Designing a minibinder against epoxyqueuosine reductase QueH

This site on QueH, from Lactobacillales, mixes aromatic rings and prolines with charged side chains. A binder has to cover the greasy patches without stranding polar groups that would otherwise be surrounded by water. Every structure below, and every gain, loss or tie, was estimated by computation rather than measured.

Target: MIDVENILEKMKPNQKINYDWVMQQMVKQWQASDIRPKILMHVCCAPCSTYTLEYLSQWADVTIYFANSNIHPKDEYYRREYVTQKFVHDFNKNTGYSVQFLSAPYEPNEFFKIVHGLEEEPEGGDRCKVCYDFRLDKTAEKAVELGFDYFGSALTISPHKNSQTINTIGIDVQKIYDTQYLPSDLKKNKGYQRSVEMCKDYDIYRQCYCGCIFGAKDQGINLLQIKKDAKAFMSDKDGKEEFPNIRFTFNGKSM

Starting binder: MSISQRFRIFRLERRIRYLRRRLDRVFDEAARSADGSEGVDLSIYLILRLRDVLRELREAKAQ

This is the structural model for those sequences.
Amino acid sequence: MIDVENILEKMKPNQKINYDWVMQQMVKQWQASDIRPKILMHVCCAPCSTYTLEYLSQWADVTIYFANSNIHPKDEYYRREYVTQKFVHDFNKNTGYSVQFLSAPYEPNEFFKIVHGLEEEPEGGDRCKVCYDFRLDKTAEKAVELGFDYFGSALTISPHKNSQTINTIGIDVQKIYDTQYLPSDLKKNKGYQRSVEMCKDYDIYRQCYCGCIFGAKDQGINLLQIKKDAKAFMSDKDGKEEFPNIRFTFNGKSM
Amino acid sequence: MSISQRFRIFRLERRIRYLRRRLDRVFDEAARSADGSEGVDLSIYLILRLRDVLRELREAKAQ
């Protein structure tokens, strides 16, 4: 498989890295070698999955990995999980692709333990970097376990997240595990605009905060109202959707 | 720094140590639970209290 560091090594020192261009170079090398890799892509939500799947499914066999124990309340976690799985189902139906969907176990206390001591960090600071590392680490570990060629993250679709930081973390995680990182900057090349359009086309629920209690409190989000809205949403959808309940774990257990 | 400020700092530091010990117990219990979300409402309550007390301590020390 093509290693991201081989591409970076050919770039000039101190050059700001366009990770969208780097990803496209890797895709070109896959095409030149007649390779269609298996990719495990971490996603935080359905909106970040939209353009990500439209682009990558052309060139790769994509599995979405929903590993987001940072999300609270629990009802909002399940709403986002459901909406993401529904999007994958609808995307496959519309496009003919066979994108797979996997969820990690919901372990919010593991998240709280790893960010313990960072309670006063501002949004976008060290707590968020630890959160990115936590989710990329789980994705890389799962990618090794299941024999994926690459792991990556759709977090780079967000205009509010630093793609340089996310890609640096992904490359560092790649060095810890025996696996390959797929860099990205999915907001670029009108990717964010395309994600907004796809959210309209697929009637996707759009969340109003990243998902963690720290960001929610800093924004003044009413977490009790979020819980009520998520419960109402899930009650209305359970008996009317054509796909199965979406709670399962990738650790060899189905829900 | 006044005597009342010193006493307030002492009480805040004691409360922080207490909240951290309680959090450690919740995390340990969750690690042994088959349900990874066990005790999460208590964790969130304790974390938000800890954050408030840490802010109060920082403000008290800045006076």

The binder had two helices joined by a loop. Residues numbered up to 63 are the binder's, and all higher numbers are the target's. Each variant was made from the best design so far, called the baseline, and compared with it.

1. L54F enlarged a helix 2 leucine that lay against the target's E120. Computed binding went down. The phenylalanine touched the same glutamate and found no new partner, so the contacts left the loss unexplained.

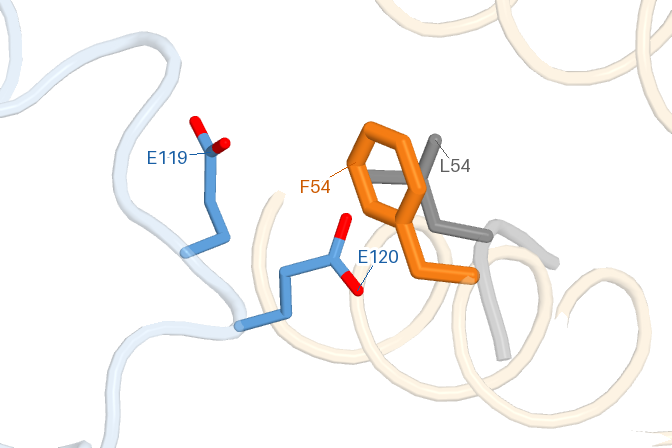
L54F beside target E119 and E120, with the old side chain gray, the new one orange and the target's residues blue. In every panel, a dashed line is a polar contact in that particular model; some don't hold up in repeat predictions, and the text doesn't count them.

2. R20E and F27L altered helix 1, where R20 grazed H116 and F27 rested on F112, K113 and H116. The variant came out behind in the prediction. Its placement was uncertain, and either the charge reversal or the missing ring could have been responsible.

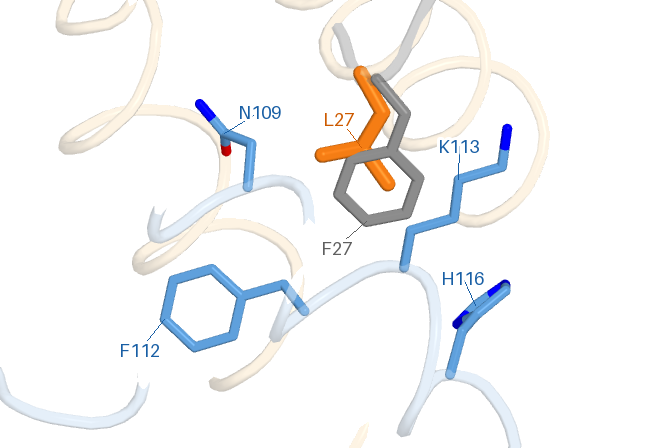
F27L, overlaid on the earlier pose, with target N109, F112, K113 and H116.

3. L23I changed a helix 1 residue that brushed H116, while V40N changed a helix 2 residue contacting P108 and F112. Computed binding held about level. I23 had no lasting contact, and N40 hydrogen-bonded to the backbone of K74. New polar links from R20 and D41 may have offset the contacts with N109 and F112 that were lost.

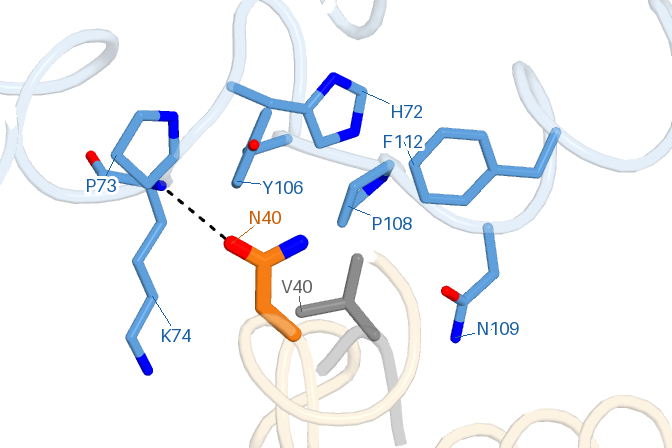
V40N among target K74, Y106, P108 and F112.

4. L23I returned with F27A and I47L, removing the ring that met F112, K113 and H116 and reshaping a helix 2 side chain on F112 and F214. The result was a predicted loss. No reliable pose emerged, though thinner coverage of F112 was a plausible cause.

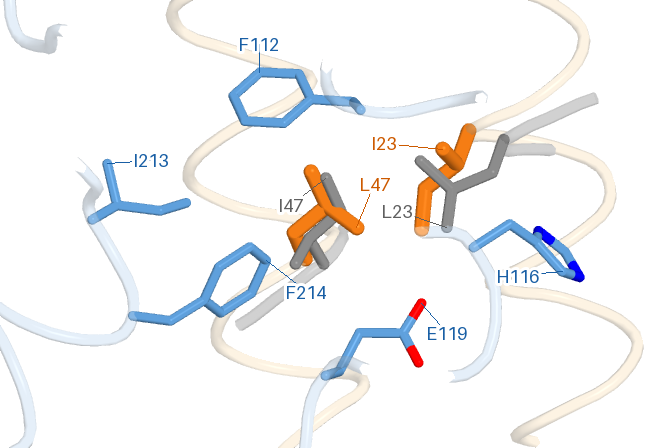
I47L and L23I near target F112, H116 and F214.

5. L23F added bulk at the edge of H116, and I44V shortened a helix 2 residue touching H72, F112 and I213. Computed binding fell steeply. Without a dependable pose, crowding at 23 could not be distinguished from a gap at 44.

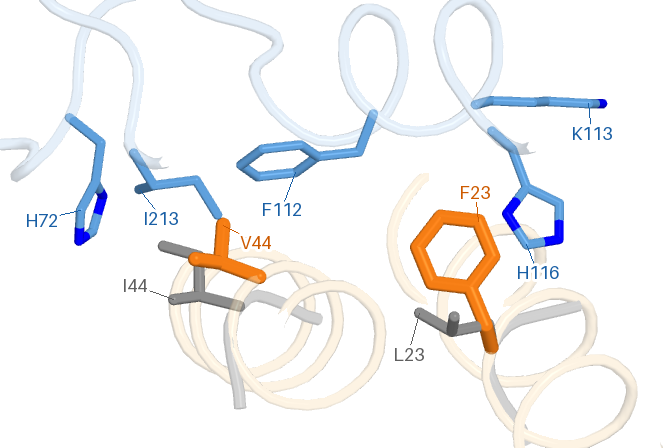
I44V and L23F, overlaid on the earlier pose, with target H72, F112, H116 and I213.

6. A30T replaced a helix 1 alanine against N109, and L50K a helix 2 leucine against E119. This pair came out far behind in the prediction. Lysine might seem a natural partner for glutamate, but the binder could not be placed securely enough to show any such pairing.

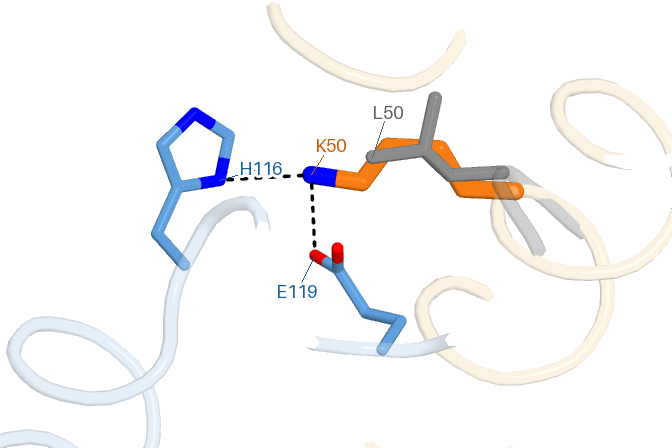
L50K near target H116 and E119.

7. A30S, alone, gave the alanine against N109 a hydroxyl. It brought a predicted gain and became the baseline. Serine kept the packing and added a hydrogen bond to N109, probably satisfying the amide with little extra bulk. Threonine also has a hydroxyl, so variant 6 may have suffered from its additional methyl or from L50K.

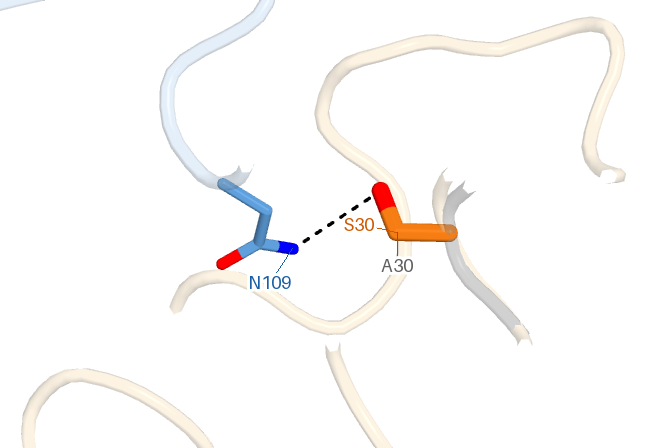
A30S beside target N109.

8. D24Q in helix 1 accompanied L48N and R55D in helix 2. D24 and R55 only skimmed H116 and E120, whereas L48 leaned on I213 and K217. A large predicted loss followed. The pose was unresolved, but losing a greasy contact and putting an acid near E120 were both possible costs.

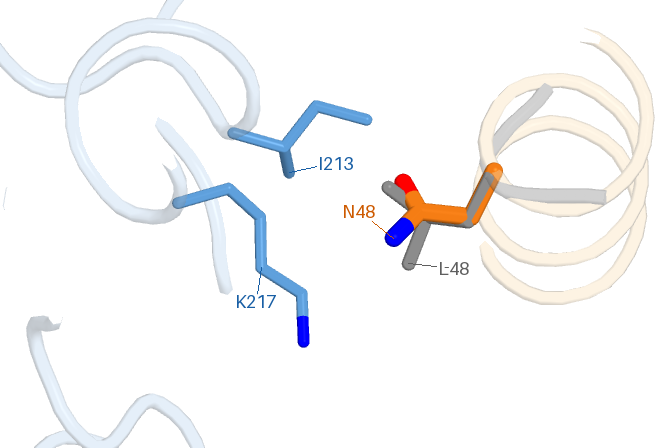
L48N, overlaid on the earlier pose, with target I213 and K217.

9. G36P restricted a loop glycine that lightly touched the target from Y106 to N109. The prediction was essentially unchanged, and S30 remained the only replacement kept. Proline settled against E107 while S37 stopped packing on K74, perhaps an even trade.

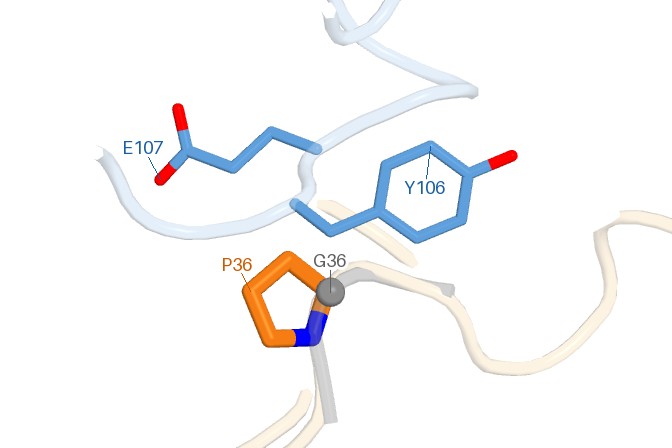
G36P beside target Y106 and E107.

10. D24H, F27M and L50Y replaced an acid at the fringe of H116, the ring on N109, F112, K113 and H116, and the leucine on E119. Computed binding dropped sharply. No trustworthy arrangement was found. Flexible methionine may have been a poor substitute for a flat ring, although the other replacements could also have mattered.

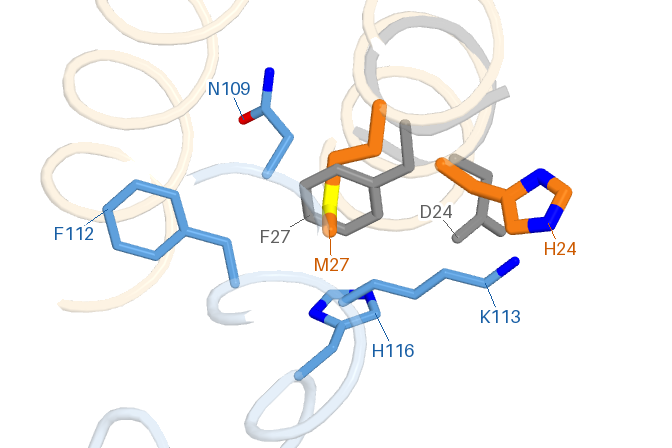
F27M and D24H, overlaid on the earlier pose, with target N109, F112, K113 and H116.

11. F27E exchanged that same ring for an acid, and S37Q lengthened a loop serine that hydrogen-bonded to K74 and nestled against Y106 and P108. The predicted loss was large. The binder's position was unclear, but a carboxylate would be expected to suit the face of F112 poorly, and glutamine may not have fitted the serine's niche.

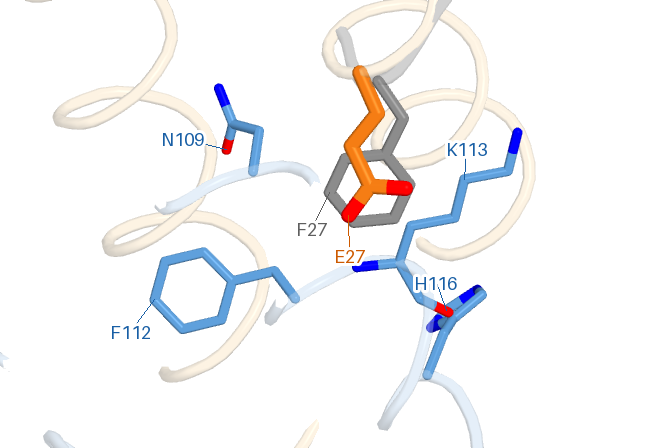
F27E, overlaid on the earlier pose, with target N109, F112, K113 and H116.

12. V26A trimmed a helix 1 valine that scarcely reached N109. It came out behind in the prediction. Alanine made no persistent target contact, and packing disappeared between R20 and H116 and between S43 and F112. The valine may therefore have helped position other residues.

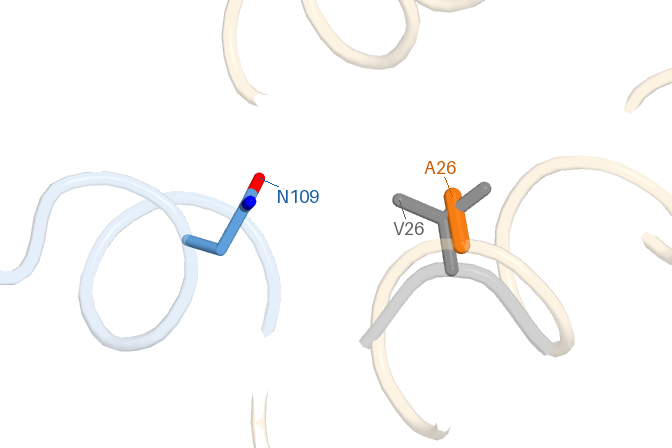
V26A near target N109.

13. G36P, at the loop's light contact with Y106 to N109, was now paired with R51M in helix 2. R51 had formed a salt bridge with D218, hydrogen-bonded to the backbone of E119, and packed against E119 and F214. Computed binding rose greatly, and both replacements entered the baseline. P36 again met E107. M51 lay on F214 and K217, while new salt bridges joined R20 to E119 and D52 to K217. Since proline alone had been neutral, the gain pointed to methionine, at least alongside P36. An uncharged chain probably covered F214 without the cost of stripping water from arginine.

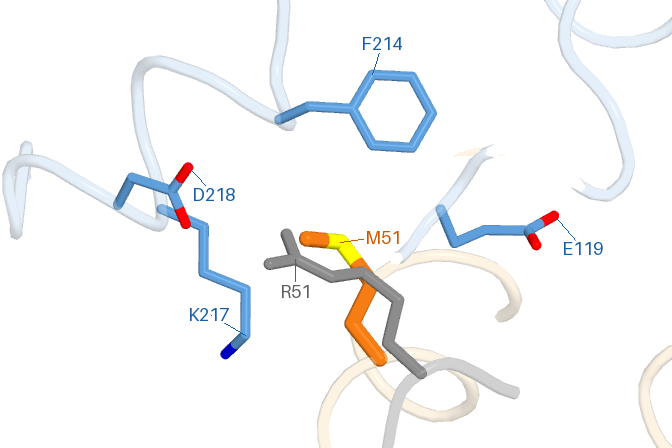
R51M among target E119, F214, K217 and D218.

14. R11I altered a helix 1 position with no regular target contact. With it came V40L and I47H in helix 2, where V40 now touched P108 and I47 touched F112, I213 and F214. The trio came out ahead in the prediction and was carried forward. I11 stayed out of contact, H47 kept isoleucine's partners, and L40 reached K74, Y106, P108 and F112. D35 and D41 gained salt bridges to K74 and K227, and R20 a hydrogen bond to H116, although L23 and F27 left H116 and I44 left F112. Leucine's longer reach was a plausible benefit, but no replacement was tested separately.

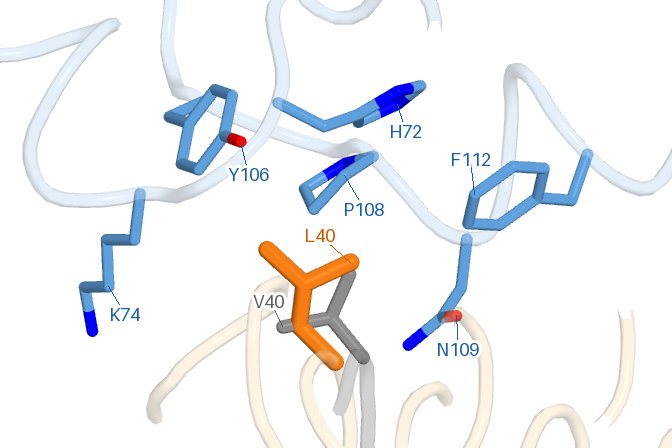
V40L among target K74, Y106, P108 and F112.

15. L23Q and D24E changed helix 1 residues that by now had no stable target contact, while S43L replaced a helix 2 serine bonded to N109 and touching F112. Computed binding went down a long way. The pose was indeterminate. Leucine could not supply serine's hydrogen bond, a possible cause that this combination did not isolate.

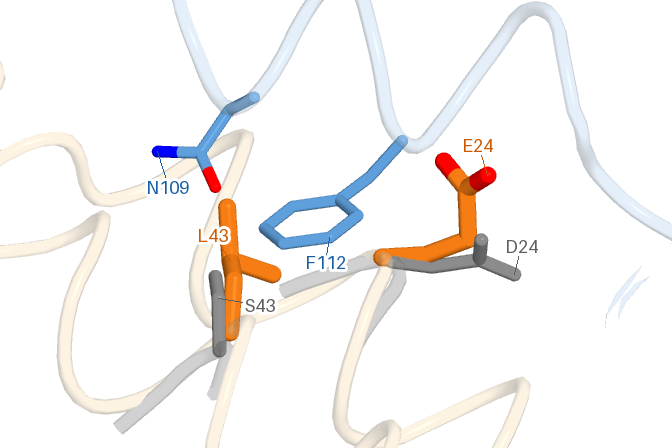
S43L and D24E, overlaid on the earlier pose, with target N109 and F112.

16. E38L changed a loop residue whose backbone hydrogen-bonded to N109, and R55E reversed a helix 2 charge on the outskirts of E120. The prediction was a near tie, so the baseline stood. The backbone bond survived, presumably because it needed no particular side chain. E55 remained peripheral, and L48 lost contact with K217.

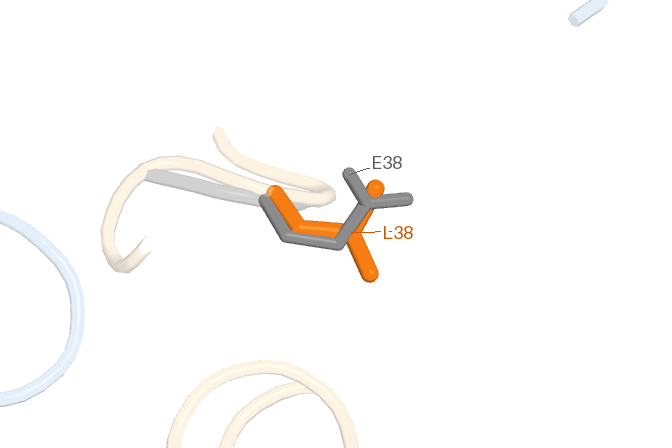
E38L, with the old binder overlaid on the new pose and no target residue near enough to draw.

The best design was variant 14, carrying R11I, A30S, G36P, V40L, I47H and R51M. It came out far ahead of the start in the prediction, with a confidently modelled interface.

Final binder: MSISQRFRIFILERRIRYLRRRLDRVFDESARSADPSEGLDLSIYLHLRLMDVLRELREAKAQ

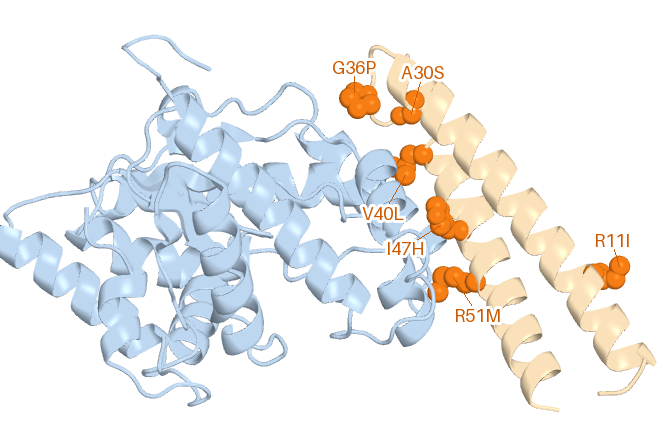
The final complex, with the target pale blue, the binder pale orange and side chains that differ from the start as orange spheres.

The predictions favored covering the target's F112, I213 and F214 with largely nonpolar or ring-shaped side chains: F27, L40, I44, H47 and M51, with L48 on neighbouring K217 and L223. They favored small hydroxyl side chains for close polar contacts, with S30 and S43 at N109 and S37 at K74. Complementary charges lined the rim, pairing R20 and R58 with E119 and E120, and D35, D41 and D52 with K74, K227 and K217. The best-supported preferences were serine over alanine at 30 and methionine over arginine at 51.

The predictions argued against trimming V26 or putting phenylalanine at 54. Every variant replacing F27 or L50, enlarging S37 or S43, shortening I44 or making L48 polar also fell behind, though those warnings came from combined replacements and were less certain.